Design review of a nanobody against an Asn/Gln amidotransferase domain-containing protein from a Deltaproteobacteria bacterium

Target sequence: MAAWIFEFVADVLEQRTDLDKLEARGTVRLALKEAGLDARTVTGEQMQVMLEKVMPNEIRSRGVDDPDGVCTGIVTALKESDLESSAGEGESPESIFRRLAQG

Starting nanobody, numbered sequentially along the chain: DVQLQESGGGSVQAGGSLTLSCTASGLDFSNFNTGWYRQAPGKERELIATIFRSGGTGYKDSVQGRFIITRDNTGDNTKSTVTLQMNRLKPEDTAVYYCNTFDFKTLRKTWGQGTRVTVSS

This is the structural model for those sequences.
């Protein structure tokens, strides 16, 4: 299985911040783990929830300026990509959103 | 102004191989995600292979193990090439193949004009 969504998001994060390749990839993996998601299987919709609910704090703690703006830009880039491949794998985006919103 | 040009298309018998190339004027592919798409007659264009800026690759299940995407920047700093090696071709692979780049700064996609691949049974 190709990890297209993870690879795409890590690339955009590296390009839009001062994080290097390893830092960007590690940050995305950590944020996915915090959201209960797996980089190998995450869908675009699940990733969008992670980028909205988890990633801003993760990159703020790493000194990234405008964390909310960076994350919004990544979501926009992901939506413009053609990488969305499967629906219904794992937890629904709505379930993830509710879980993360409750803390 | 970025322009992409695909080459390497042609006719081949089933089981054969072809190598497609995508070249760009005015940019370095190592700064972009580059994808190969194909469009069979009467079907929608589909993404089949991607090489990310990081060097990671992704493939659609229908081509996994048969197609290999690579990026080569050696020897020519003003020009780079993304290549799709297509092995064990099947008649179902008959399509027009397009390369595409995605610019993270502008959120724009740039398309080539396509190269035709025909696989005869």

All structures here were modeled, so every effect on binding is a prediction and not a measurement.

Round 1 tried Lys109Arg in CDR3, and the variant was predicted to bind worse. Lys109 had formed a salt bridge with the target's Asp82 and a hydrogen bond to its Glu80 backbone. Arginine kept the charge but gave no reliable pose, so it is only an inference that its broader tip suited this spot less well. The starting design remained the parent sequence.

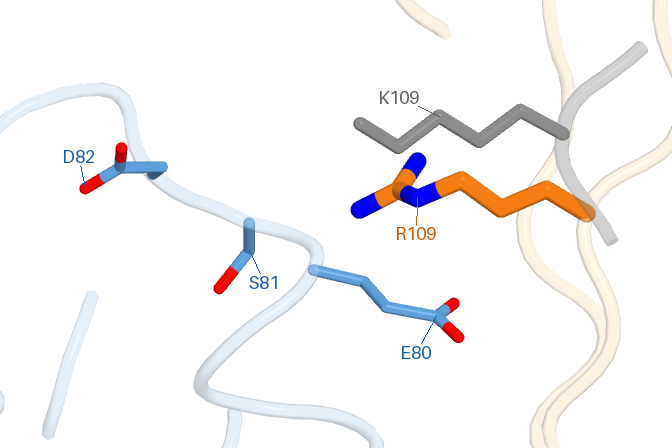
Lys109Arg beside target Glu80, Ser81 and Asp82, with the old side chain gray, the new one orange and the target's residues blue. In every panel, a dashed line is a polar contact in that particular model; a bond that most other predictions lack is treated as absent in the text.

For Gly56Lys + Gly58Asn + Phe104Leu + Leu107Val in round 2, the call was that predicted binding went down. The CDR2 glycines had only grazed the target's Glu7 and Trp4. In CDR3, Phe104 had rested on target Phe8 and Val12, and Leu107 on Thr76 and Ala77. The variant could not be placed with confidence, no single swap could be blamed, and the set was dropped.

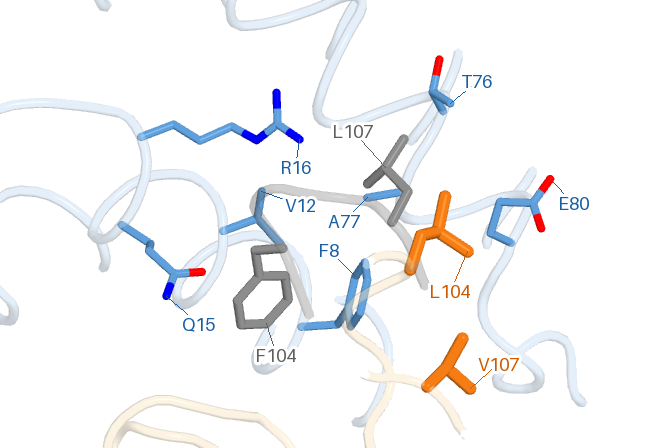
Phe104Leu and Leu107Val laid onto the earlier pose, near target Phe8, Val12, Thr76 and Ala77.

With Ser54Thr in round 3, the modeled grip on the target neither tightened nor loosened. Ser54, in CDR2, had hydrogen-bonded to target Glu7 and, through its backbone, to Asp11 and Lys21. Threonine retains a small side chain with a hydroxyl, which may explain the tie, but the pose was too uncertain to show whether those bonds survived. The parent sequence stayed.

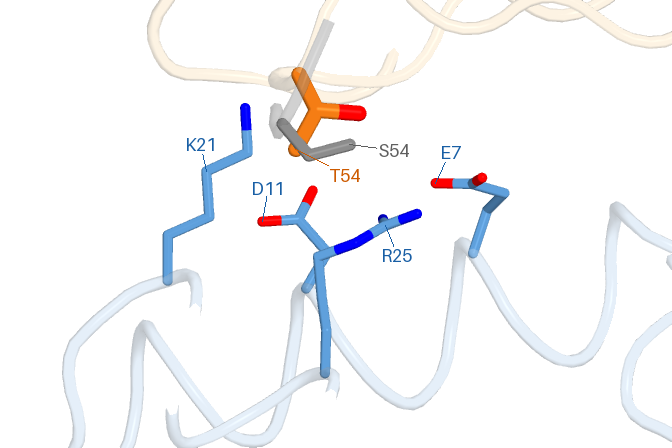
Ser54Thr near target Glu7, Asp11 and Lys21.

The short version for round 4, Thr50Val + Arg53Lys + Ser54Leu + Gly58Asp, was worse predicted binding. Among these CDR2 residues, Arg53 had done much of the work, hydrogen-bonding with target Asp11, pairing with Glu14 and leaning on Gln15. Thr50 and Gly58 had lain at the edge of the target's Trp4. The swaps shortened the cation, removed hydroxyls and added an acid facing an already acidic helix. Any of these could have hurt, and no dependable pose emerged to separate them. None was kept.

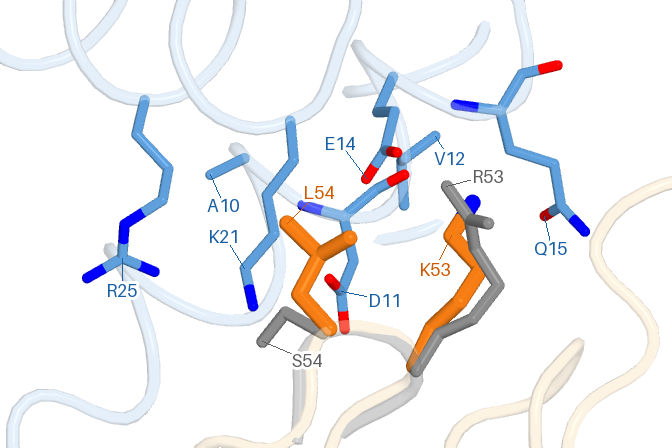
Arg53Lys and Ser54Leu laid onto the earlier pose, near target Asp11, Glu14, Gln15 and Lys21.

Round 5 made Phe104Leu alone, and the interface was predicted to bind better. Leucine preserved the packing on target Phe8 and Val12 and the backbone hydrogen bond to Arg16, while also meeting Asp11 and Gln15. The binder's Phe102 picked up target Ser81 as well. A smaller, more flexible side chain may have settled against this helix more easily than a rigid ring. The variant became the parent sequence, showing that a swap from a losing set can help on its own.

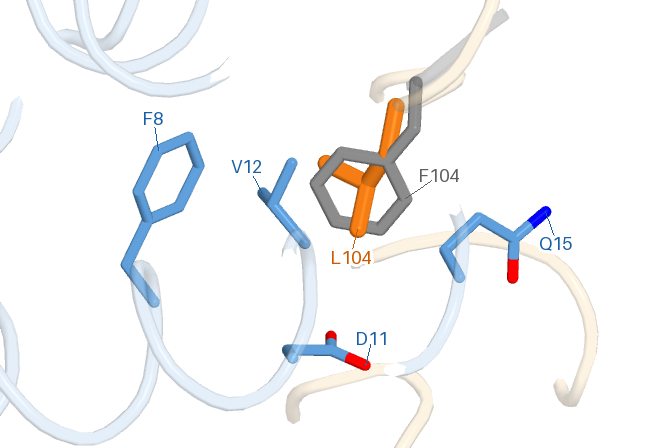
Phe104Leu against target Phe8, Asp11, Val12 and Gln15.

Round 6 brought Asn33Lys + Gly56Phe + Lys105Asn + Leu107Val, and the call was a rise in predicted binding. In CDR1, Asn33 had hardly reached the target, whereas Lys33 lay along its Phe8 and Leu83 and hydrogen-bonded to the Ser81 backbone. Phe56 covered target Trp4 and Glu7, where glycine had made no lasting contact, and the binder's Phe52 shifted from Trp4 to Leu83.

In CDR3, Asn105 made a backbone hydrogen bond to target Arg16, which Lys105 had only brushed, and Val107 touched Thr76 as well as Ala77. Burying more hydrophobic surface and removing a positive charge near Arg16 were both plausible benefits, but the round could not apportion credit. All four swaps were carried forward.

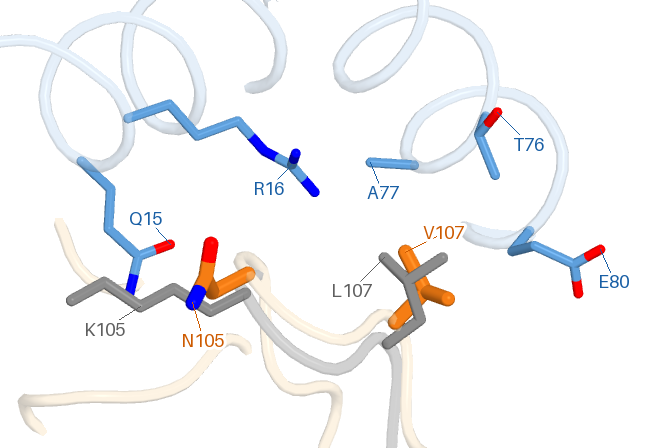
Leu107Val and Lys105Asn near target Gln15, Arg16, Thr76 and Ala77.

With Phe56Leu in round 7, the predicted grip loosened sharply. Leucine still touched target Glu7 but no longer reached Trp4. The binder's Phe52 regained contact with that tryptophan, while Arg53 lost its packing and salt bridge with target Asp11. A broad aromatic face at position 56 seemed to be needed to cover Trp4, and perhaps to steady the rest of CDR2. Phe56 stayed.

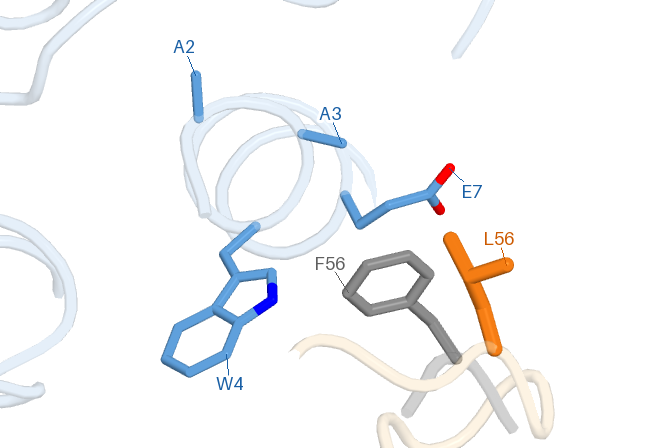
Phe56Leu beside target Trp4 and Glu7.

For Gly58Asn in round 8, the short version was that much worse binding was expected. Gly58 had made only glancing contact with target Trp4, and the variant had no trustworthy pose. There may have been no room for a side chain, or the binder may have needed a backbone shape that glycine adopts most easily. The swap was discarded.

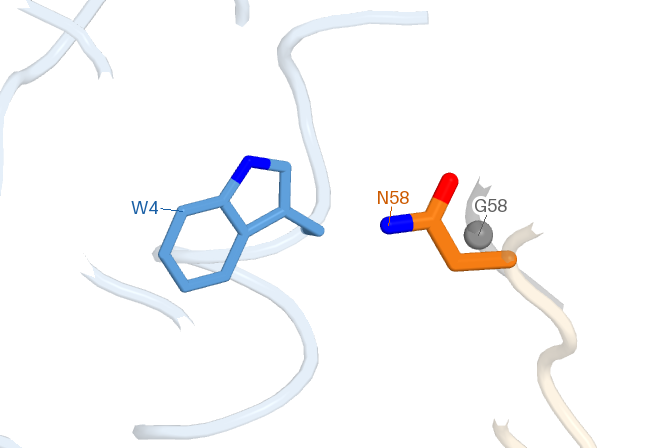
Gly58Asn next to target Trp4.

For the Thr50Asp + Ser54Phe + Phe56Met + Tyr59His variant of round 9, the modeled interface bound far worse. Thr50 and Phe56 had both pressed against target Trp4, with Tyr59 at its fringe, and Ser54 had made a backbone hydrogen bond to Asp11. The set put a charge beside the tryptophan, removed the ring covering it and added bulk at position 54. Without a credible pose these remained possible causes only, and the parent sequence was unchanged.

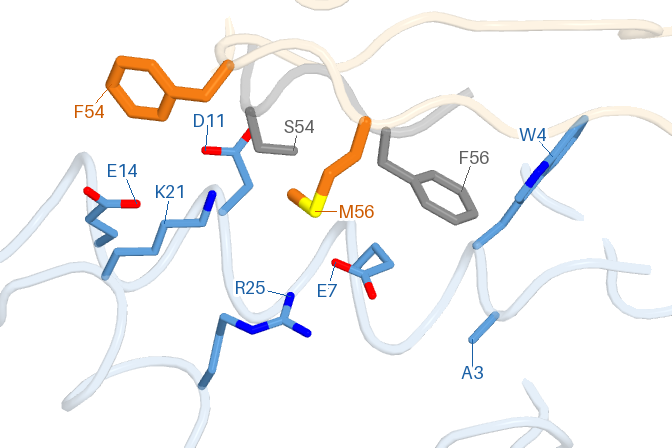
Phe56Met and Ser54Phe near target Trp4, Glu7, Asp11 and Lys21.

The call for Gly58Ser in round 10 was that predicted binding fell steeply. As with asparagine, the modeling did not settle on a pose. Since serine is small, the result suggested that even a modest side chain was unwelcome here beside the target's Trp4. Glycine was retained.

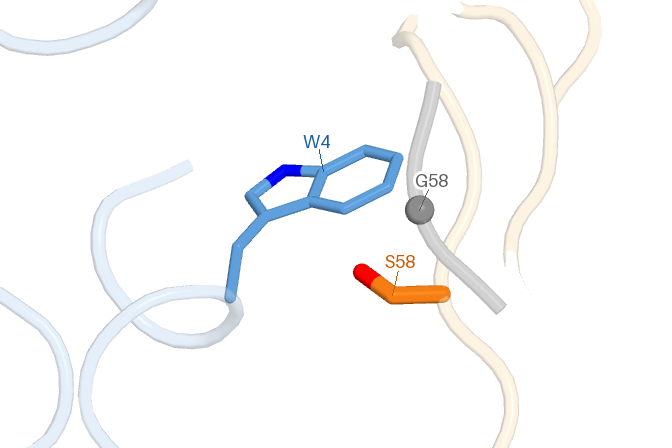
Gly58Ser next to target Trp4.

With Ser54Leu in round 11, the computed grip weakened greatly. Leucine packed on target Asp11 and Lys21, and the binder's Arg53 gained a hydrogen bond to Gln15, but the backbone hydrogen bond from position 54 to Asp11 disappeared. A bulky, greasy side chain may have shielded charged groups from water without offering a polar partner, which would also fit the earlier tolerance of threonine. Ser54 stayed.

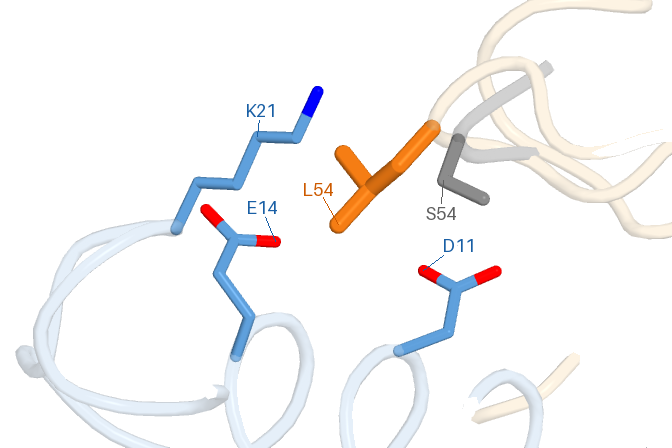
Ser54Leu near target Asp11, Glu14 and Lys21.

The short version for Phe52Tyr + Gly58Asn + Phe102Leu + Leu104Phe, in round 12, was that binding was predicted to be far weaker. Phe52 had sat on target Glu7, Phe8 and Leu83, and Phe102 on Phe8, Ala77, Glu80 and Ser81, so the set disturbed both rings flanking Phe8. It also undid round 5. No pose was convincing, and because Gly58Asn had caused a large predicted loss by itself, little could be learned about the other swaps. All were dropped.

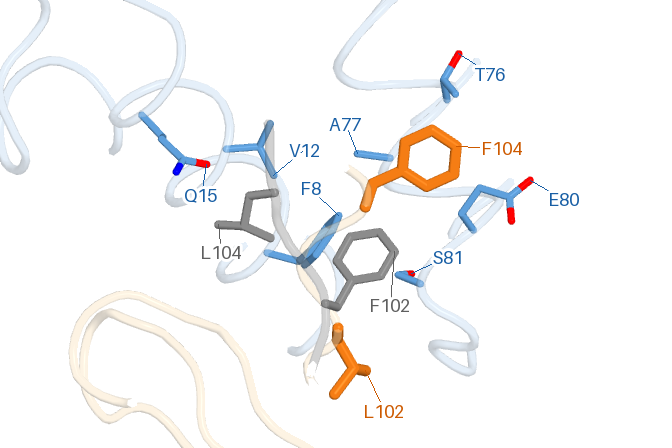
Leu104Phe and Phe102Leu laid onto the earlier pose, near target Phe8, Val12, Ala77 and Glu80.

Round 13 tested Phe102Tyr, and the interface was predicted to bind less well. Tyrosine kept the packing on target Phe8, Glu80 and Ser81, but its contact with Ala77 became a hydrogen bond to the backbone. The binder's Leu104 also lost touch with target Asp11. The new bond apparently did not repay the cost of fitting a hydroxyl between the target's helices, and Phe102 was kept.

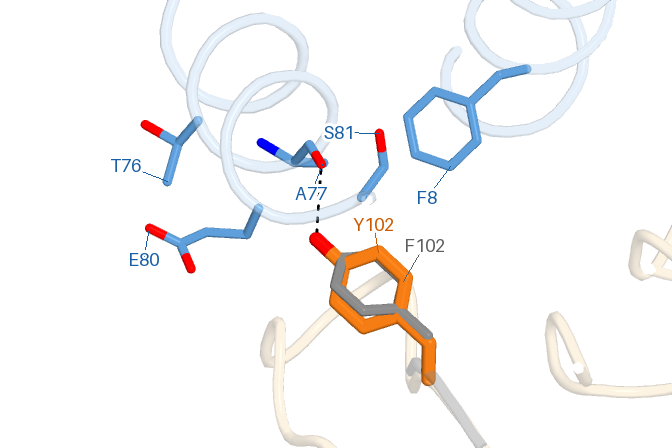
Phe102Tyr among target Phe8, Ala77, Glu80 and Ser81.

For Asn31Lys + Lys33Leu + Leu104Phe + Asn105Lys in round 14, the call was a large drop in predicted binding. Position 31 stayed at the margin of target Gln15, and Phe104 reached the same residues as leucine had. Leu33 held on to target Phe8 but lost Leu83 and the Ser81 hydrogen bond, while Lys105 gave up the backbone bond to Arg16.

In CDR2, Ser54 lost its bond to target Asp11, and Phe52 took over from Phe56 on Trp4. The losses were too widely spread to pin on one swap, and the parent sequence stood.

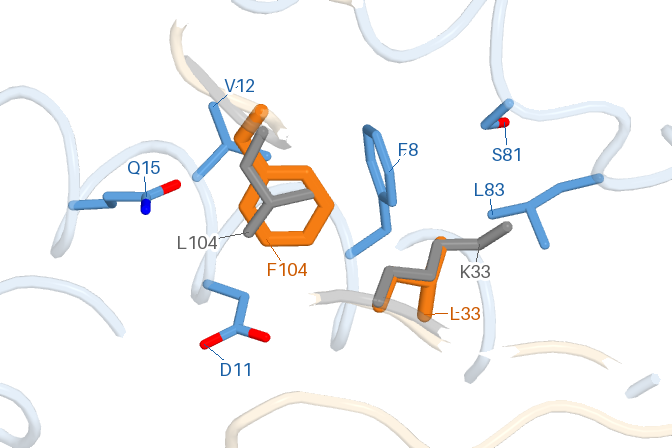
Leu104Phe and Lys33Leu near target Phe8, Val12, Ser81 and Leu83.

With Lys33Glu in round 15, the modeled grip loosened. Glutamate still lay on target Phe8, but it lost Leu83 and the Ser81 hydrogen bond and brought a negative charge close to Asp11. The binder's Arg53 lost its salt bridge to that aspartate, and Phe52 again met Trp4. Charge repulsion and the loss of a long hydrogen-bond donor were reasonable explanations. Lys33 remained.

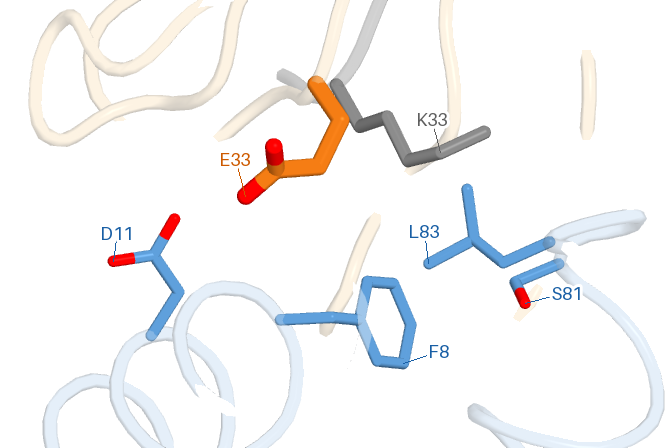
Lys33Glu near target Phe8, Asp11, Ser81 and Leu83.

For Leu104Gln in round 16, the short version was better predicted binding. Glutamine kept the packing on target Phe8, Val12 and Gln15 and added hydrogen bonds to Asp11 and Gln15. Its own backbone bond to Arg16 went, as did those from the backbones of the binder's Arg53 and Ser54 to Asp11. The site is part hydrophobic and part polar, so a slim carbon stem ending in an amide probably matched it better than leucine or phenylalanine. This variant became the parent sequence.

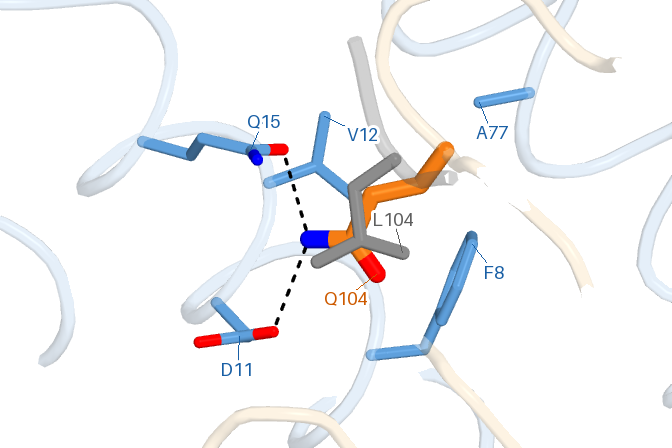
Leu104Gln against target Phe8, Asp11, Val12 and Gln15.

For the Gly58Ala variant of round 17, the interface was predicted to bind far worse. The added methyl group packed on target Trp4, which glycine had only skimmed, so the contacts did not explain the loss. Together with the asparagine and serine results, it pointed to a need for glycine itself, whether for space or for backbone geometry. The swap was not kept.

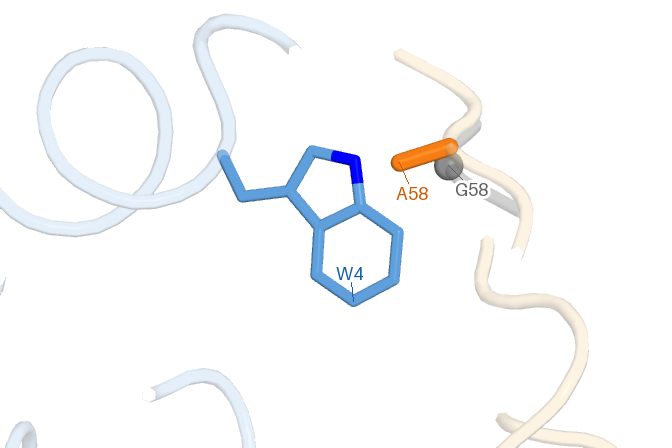
Gly58Ala next to target Trp4.

The call for Arg53Met + Ser54Gln + Phe56Leu + Gly58Tyr in round 18 was that predicted binding dropped heavily. The nanobody was modeled in a different pose. Met53 lay on target Glu80, away from Arg53's partners Asp11 and Gln15, and Gln54 hovered near Thr76 and Glu80. Leu56 met target Val12 and Arg16 instead of Trp4 and Glu7, while Tyr58 packed on Val12 and hydrogen-bonded to Asp11. Removing several supports of CDR2 at once probably cost the original fit, and the set was dropped.

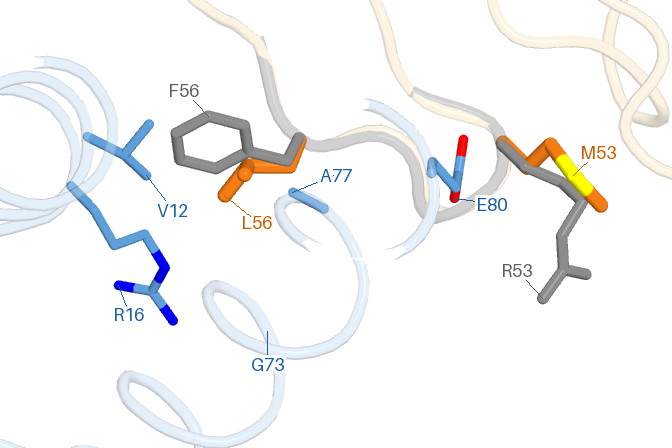
Phe56Leu and Arg53Met, with the old binder laid onto the new pose, near target Val12, Arg16 and Glu80.

The best design was the one from round 16, which differed from the start by Asn33Lys + Gly56Phe + Phe104Gln + Lys105Asn + Leu107Val. It was predicted to bind far better than the starting nanobody, with moderate confidence in the modeled interface.

Final sequence: DVQLQESGGGSVQAGGSLTLSCTASGLDFSNFKTGWYRQAPGKERELIATIFRSGFTGYKDSVQGRFIITRDNTGDNTKSTVTLQMNRLKPEDTAVYYCNTFDQNTVRKTWGQGTRVTVSS

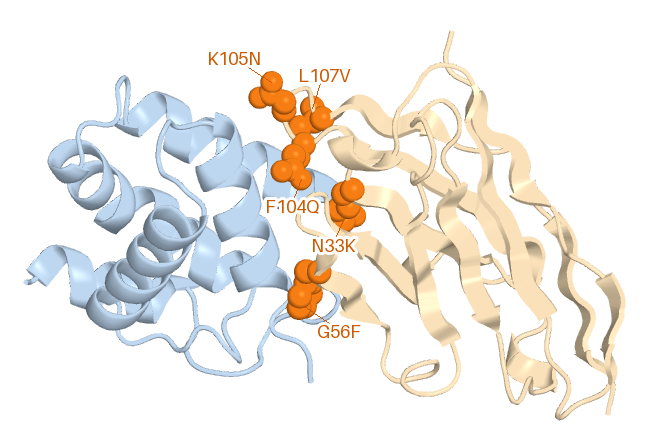
The whole final complex, with the target pale blue, the binder pale orange and the side chains that differ from the start as orange spheres.

The predictions favored a binder that covered the target's exposed aromatic residues and gave the charged rim around them polar partners. Target Phe8 was surrounded by the binder's Lys33, Phe52, Phe102 and Gln104, and target Trp4 was covered by Phe56 with Thr50 alongside. Position 56 did best with an aromatic ring, 102 with a ring lacking a hydroxyl, 33 with a long positive side chain, and 104 with an amide able to both pack and hydrogen-bond.

On the rim, Arg53 paired with target Asp11, while Lys109 and the framework's Tyr37 held target Asp82. Asn105 met target Arg16 and Val107 lay on Thr76, Ala77 and Glu80, although neither swap was tested alone. The predictions argued against replacing Gly58, against a bulky hydrophobic residue at 54, and against leucine at 56, an acid at 33 or arginine at 109. They favored contacts that matched the local chemistry and left CDR2 seated, since added contact by itself often came with weaker predicted binding.